The target is a HAD-IB family hydrolase from Gammaproteobacteria.

Target sequence: MNEVAAFFDVDETIINFKSMFSFYEYWCKEKGLLTQYSEYTSRLKQDMQSGKRRELLNKDYYQQFTHVHLDALKKSGQEWFQQCLNKNIFISETISELRFHQKNGITPVFVSGSMLPVLQPIADHLGVKNIICAPLIINEEGVLTGKIGTPQTIGSGKKEALLSFCDENDIRAEDCYAYGDDISDIPMLEATGHPVCVGKNIRLMDYAALKGWRNI

Starting nanobody, numbered sequentially along the chain: QVQLVESGGGSVQAGGSLRLSCAASGKTSDLYRMGWFRQAPGKEREGVAALSWKNGKTYYADSVKGRFTVSLDNAKNTVYLQMNSLKPEDTALYYCAAGSNYSGTSRVDFNVDYWGQGTQVTVSA

The predicted pose of the binder on its target:
């Protein structure tokens, strides 16, 4: 029997909030960068209203960390997640699916447009070893350039990354599960034989109904 | 922990060949990918070649396809980079790299958990 994986989007799929923005708020507060935070959120709102593509908005996020040491982000991510645990942050239905797959020897894998310093604490807490995420580009001193590598793990890039993971592990994507909450997750969901939609996004639910996909 | 030790660098004339070696030691059973990166003066470090630890599949940057071959000797936990038809633009410090956590998605620019010390390759015209 071939190895099987279960691919999970994280934001609004595993956790009930958007980790990238929650983390950036935490980061800016801890570093005394509240003006930078306000400028970023204002620009983000304007760019979203003007229809700027998700791929470009995601790249703008990473530019905010230019010149930051990766180790500082990793430390901050651990501290941020400990504070997140003071709240009820996990989506119960998705966690039940995750635990079912773990019990049955199906390898869980995160697939997210977020970065490792944010995702690693979540993964460690849930016993998830495999993370597909934004490929941070750092210089020889461990300092972020503000750029990310390819593929960008958004939309079709999530599909590309998922298929690469499958190829490297001799996994058939048609045997695998995928969990996502948004229209942007459709390429990843379609790449697997067991797509599952999470939550109540109307556009995704309508698409799932046409395709006969599970909705939890 | 995993330790990586490179060897085999040196100087060669354009058109020549070199073979780099990288011996891995420690807890190598958790490795996911090994490969080679290089950094020329004034440039960013870039992935050159990689192999999947589990299934042995190999991947190459476009600039080296057909000229470089990465391989694994399982008995020695040693990864080789055979570099043929070398060009002056291949001059760089070459690093062995290993990842034990599949984060990042580029086949040759993978997320690296362990770096070697680097070995210099110089290609003269």

Nothing here is measured: every structure and every effect on binding is a computed prediction.

## Variant 1: N101D

Computationally, the binder carrying N101D binds less well than the starting design, our reference until a variant improves on it. Binder N101, in CDR3, only grazes target L116, Q120, K129 and I131. With aspartate there, no reliable binding arrangement emerges. A negative charge may be poorly tolerated, but such faint contacts do not explain the result.

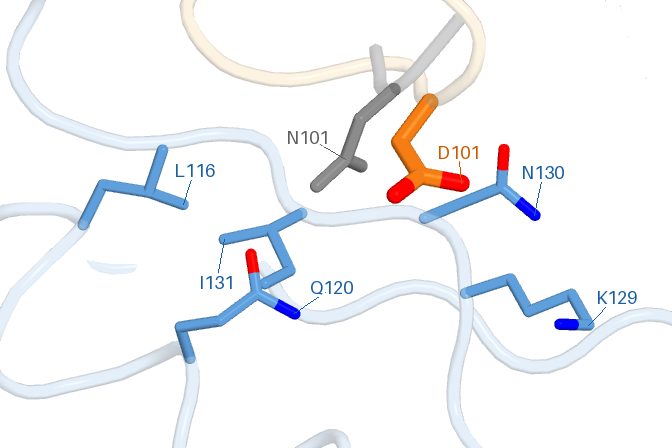
N101D near target L116, Q120, K129 and I131, with the old side chain gray, the new one orange and target residues blue. Each close-up shows one of several predicted models, with close polar atoms joined by dashes; a bond that most other predictions lack is treated as absent in the text.

## Variant 2: N55K+S103A

The prediction places N55K+S103A above the reference. In CDR2, binder N55 hydrogen-bonds to the backbone of target D167 and E168; the longer, positive lysine instead forms a salt bridge with target E3 and rests against target N169. In CDR3, A103 keeps the serine's contact with target L116, a hydrophobic neighbor suited to a methyl group.

The backbone hydrogen bond to target I131 passes from binder position 103 to G104, while binder K57 loses its salt bridge with target D167. Neither change can be credited alone, and both carry forward.

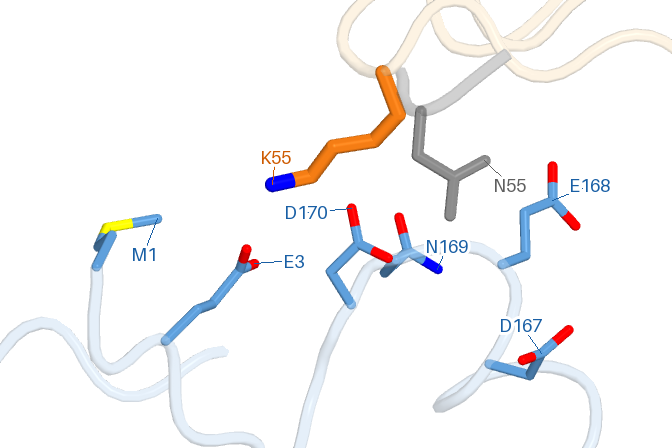
N55K with target E3 and D167 through D170.

## Variant 3: Y102L+N111D

The predicted consequence of Y102L+N111D is greatly weakened binding. In CDR3, binder Y102 lies against target N130, I132 and F165 and pairs its backbone with target I131, whereas binder N111 merely brushes target L116. The variant cannot be placed on the target with confidence. Losing the broad aromatic ring is a plausible cause, though the added charge may contribute.

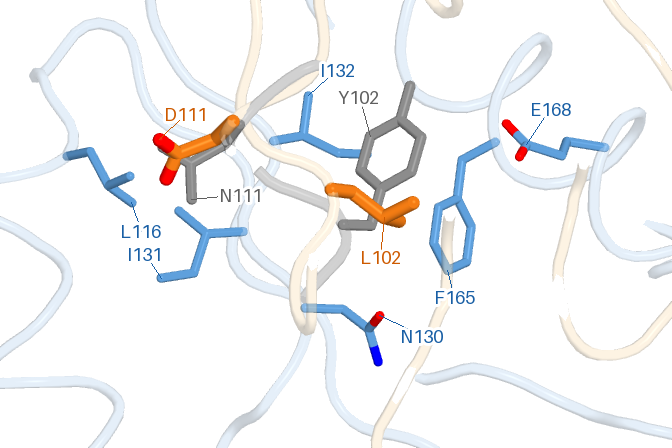
Y102L+N111D laid onto the earlier design's pose, beside target L116, N130, I132 and F165.

## Variant 4: K55G+T105S+R107G

Predicted affinity for K55G+T105S+R107G declines from the reference. Binder K55 gives up its salt bridge with target E3. In CDR3, T105 lets go of target T150 and P151, and R107 loses its hydrogen bonds to target S164 and its salt bridge with target D167. None of the smaller replacements holds a stable contact. The binder shifts and finds salt bridges elsewhere, which apparently fail to compensate.

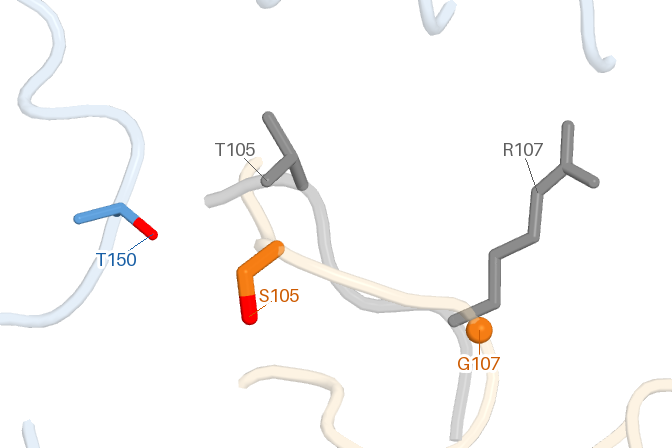
T105S and R107G near target T150, with the old binder laid onto the new pose.

## Variant 5: R33T

The modelled binding outcome for R33T is a loss against the reference. Binder R33, in CDR1, forms a salt bridge with target E168; the short, neutral threonine makes no lasting contact. Binder Y32 and K57 also stop resting against that glutamate, suggesting that the charge pair helps seat the surrounding loops.

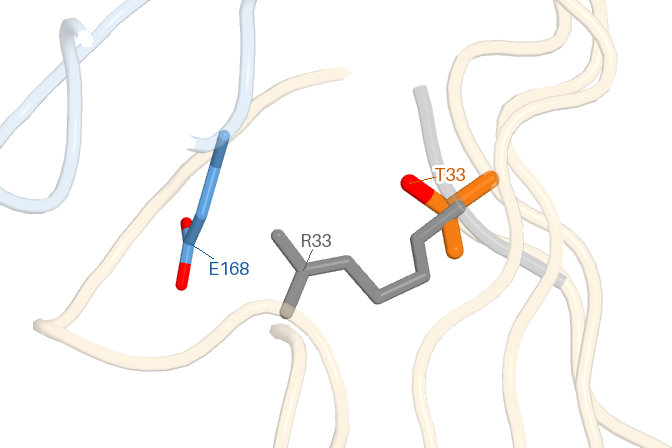
R33T beside target E168.

## Variant 6: R33N+A103R

With R33N+A103R, the binder is expected to hold the target far more loosely. One change removes the positive partner of target E168, and the other puts a long, charged side chain where alanine meets the hydrophobic target L116. No dependable pose results. Either change could be responsible, and variant 5 already suggests a cost for the first.

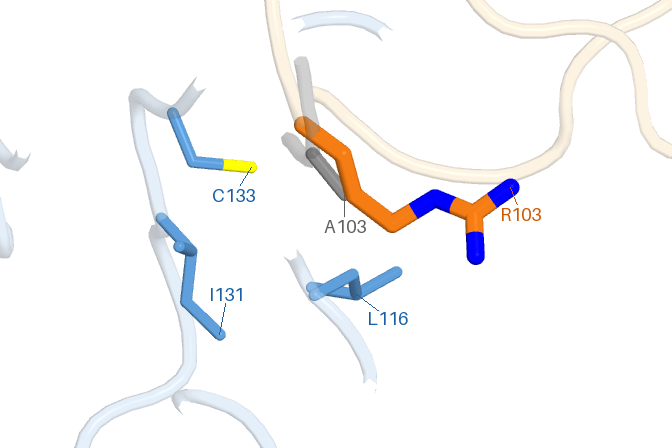
A103R near target L116, I131 and C133.

## Variant 7: N101L+Y102M

In the calculation, the binder carrying N101L+Y102M compares very unfavorably with the reference. Binder N101 had been touching target K129, and binder Y102 covering target N130, I132 and F165; now the whole placement is uncertain. Flexible methionine may be a poor substitute for a flat ring, although its effect cannot be separated from the leucine's.

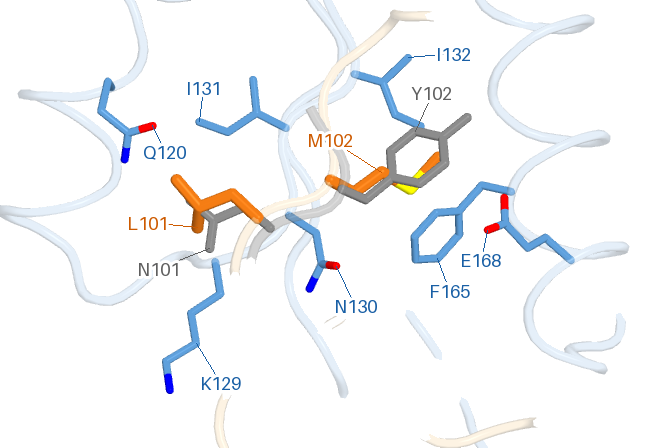
N101L+Y102M with target K129, N130, I132 and F165.

## Variant 8: Y59S

Modelling places Y59S far above the reference. Binder Y59, in CDR2, leans on target E168, while serine makes no persistent target contact. The gains appear elsewhere: binder S52 meets target E168, binder G104 adds a backbone hydrogen bond with target C133, and binder T105 reaches target P135.

One inference is that the bulky ring keeps the loops from settling, so a residue can touch the target and still be a hindrance. Y59S carries forward.

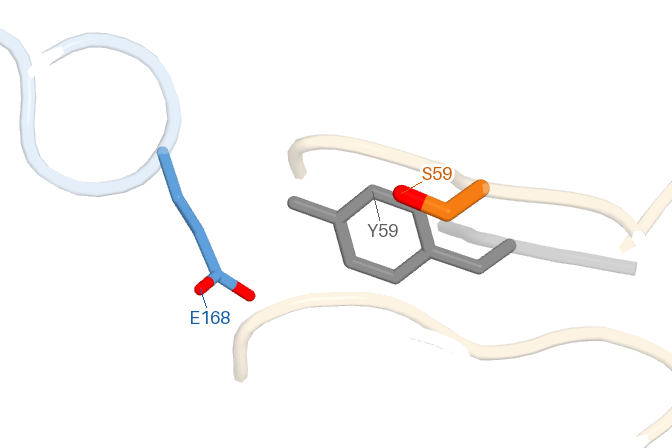
Y59S beside target E168.

## Variant 9: R33K+S52T+T105V

The computed consequence of R33K+S52T+T105V is stronger binding. Binder K33 preserves the salt bridge with target E168, and T52, in CDR2, stays against the same glutamate. Binder V105 gives up threonine's hydrogen bond to the target T150 backbone but still touches target P135 and P151, whose nonpolar rings plausibly suit valine. Binder K55 now hydrogen-bonds to the backbone of target N169. The individual contributions are unresolved, and all three changes enter the reference.

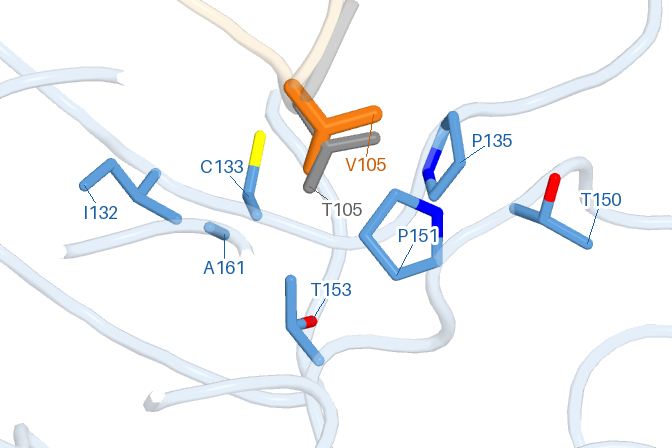
T105V among target I132, P135, T150 and P151.

## Variant 10: R107N

Expected affinity for R107N falls steeply from the reference. Binder R107 hydrogen-bonds to the side chain and backbone of target S164, forms a salt bridge with target D167, and lies along target D167 and E168. Asparagine retains only the contact with target E168, probably because it lacks both the reach and the charge.

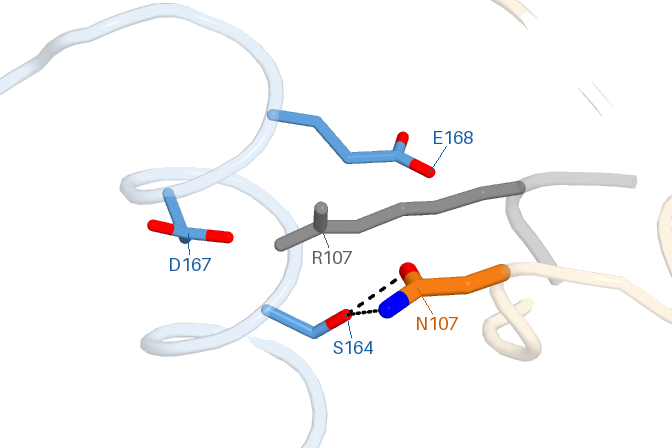
R107N with target S164, D167 and E168.

## Variant 11: Y32H+N101S

Against the reference, the predicted outcome for Y32H+N101S is a large loss. Binder Y32, in CDR1, hydrogen-bonds to target E168 and N169, but the shorter histidine scarcely reaches the latter. Binder S101 keeps the asparagine's contacts with target K129, so suspicion falls on position 32, without proof. Binder G104 also loses its backbone bond with target C133.

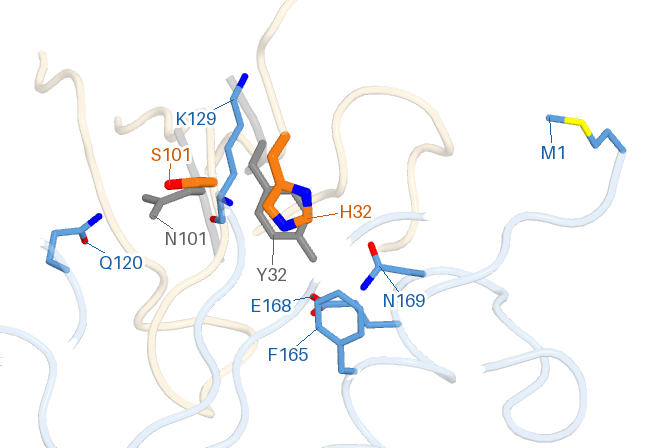
Y32H+N101S with target K129, F165, E168 and N169.

## Variant 12: Y32F+K55E

With Y32F+K55E, the binder is predicted to grip much more loosely. Binder F32 keeps the ring but lacks the hydroxyl, and the hydrogen bonds to target E168 and N169 vanish. Binder E55 loses the lysine's bond to the target N169 backbone and sits against target N169 and D170, bringing negative charge to an acidic patch. Lost bonds and repulsion may both matter.

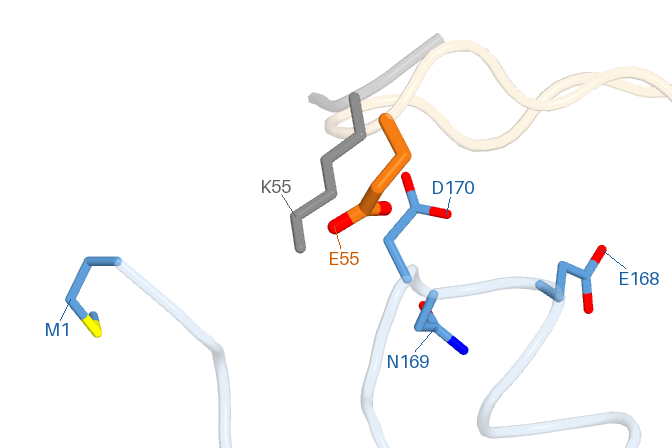
K55E near target E168, N169 and D170.

## Variant 13: Y102L+A103T

Computationally, Y102L+A103T binds far less well than the reference. Binder L102 retains the backbone bond with target I131 and touches target I132 and F165, but loses target N130. The branched binder T103 contacts target C133 as well as L116, and binder R107 loses its bond to the target S164 backbone.

New hydrogen bonds form elsewhere, so the contacts only partly explain so large a drop. Every variant replacing binder Y102 fares much worse, though each includes a second change.

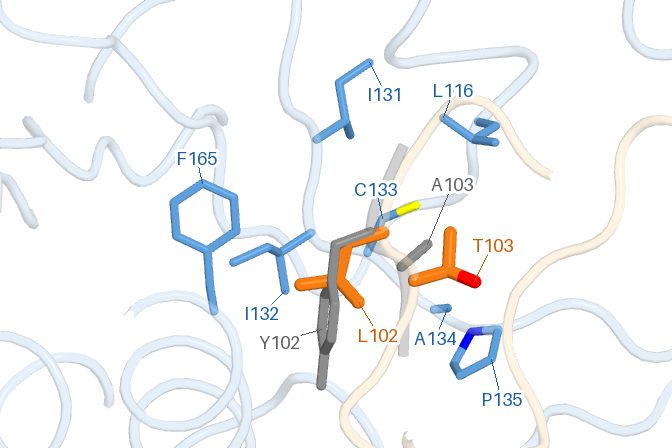
Y102L+A103T near target L116, I132, C133 and F165, with the old binder laid onto the new pose.

## Variant 14: G104A

The calculation puts G104A far below the reference. Binder G104, in CDR3, makes backbone hydrogen bonds with target I131 and C133. Alanine loses both and only skims target P135 and T150. The binder shifts, and its K55, K57 and Y102 lose contacts too. The close backbone pairing probably leaves no room for a methyl group, or needs a conformation that glycine adopts more easily.

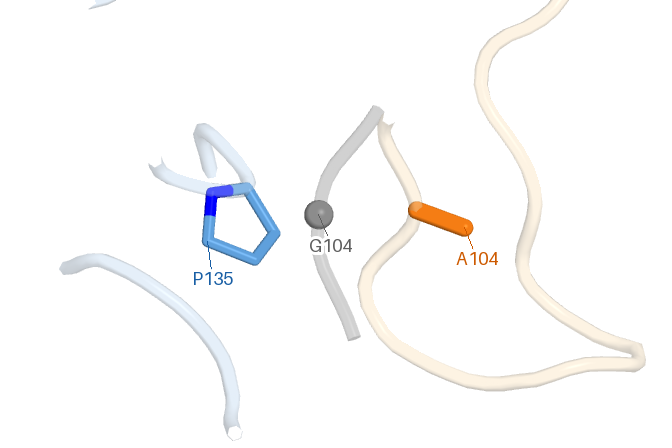
G104A near target P135, with the old binder laid onto the new pose.

## What the predictions favor

The best design is variant 9, which carries R33K+S52T+N55K+Y59S+S103A+T105V. It is predicted to bind far better than the start, with a confidently modelled interface.

Final sequence: QVQLVESGGGSVQAGGSLRLSCAASGKTSDLYKMGWFRQAPGKEREGVAALTWKKGKTSYADSVKGRFTVSLDNAKNTVYLQMNSLKPEDTALYYCAAGSNYAGVSRVDFNVDYWGQGTQVTVSA

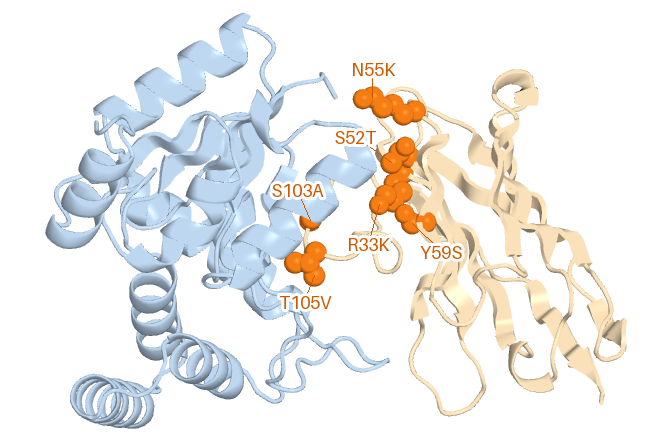
The final complex, with the target pale blue, the binder pale orange and side chains that differ from the start as orange spheres.

Along target K129 to P135 and the nearby hydrophobic residues, the predictions favor a closely fitted CDR3. Binder position 104 should stay glycine for backbone pairing. Evidence from combined changes supports tyrosine at binder 102 against target I132 and F165, a small residue at binder 103 against target L116, and valine at binder 105 beside the target prolines. Neutral, polar asparagine remains the safest choice at binder 101.

Around the acidic target stretch from S164 to D170, they favor positive charges and hydrogen-bond donors on the binder: arginine at 107, lysine or arginine at 33 and, less directly shown, tyrosine at 32 and lysine at 55. Serine at binder 59 does far better than tyrosine, apparently by leaving room.

They disfavor removing the positive charge at binder 33 or 107, or adding a side chain at 104. Variants with an acid at binder 55 or 101, a residue larger than serine at 103, or a replacement for Y32 or Y102 are also predicted to bind less well.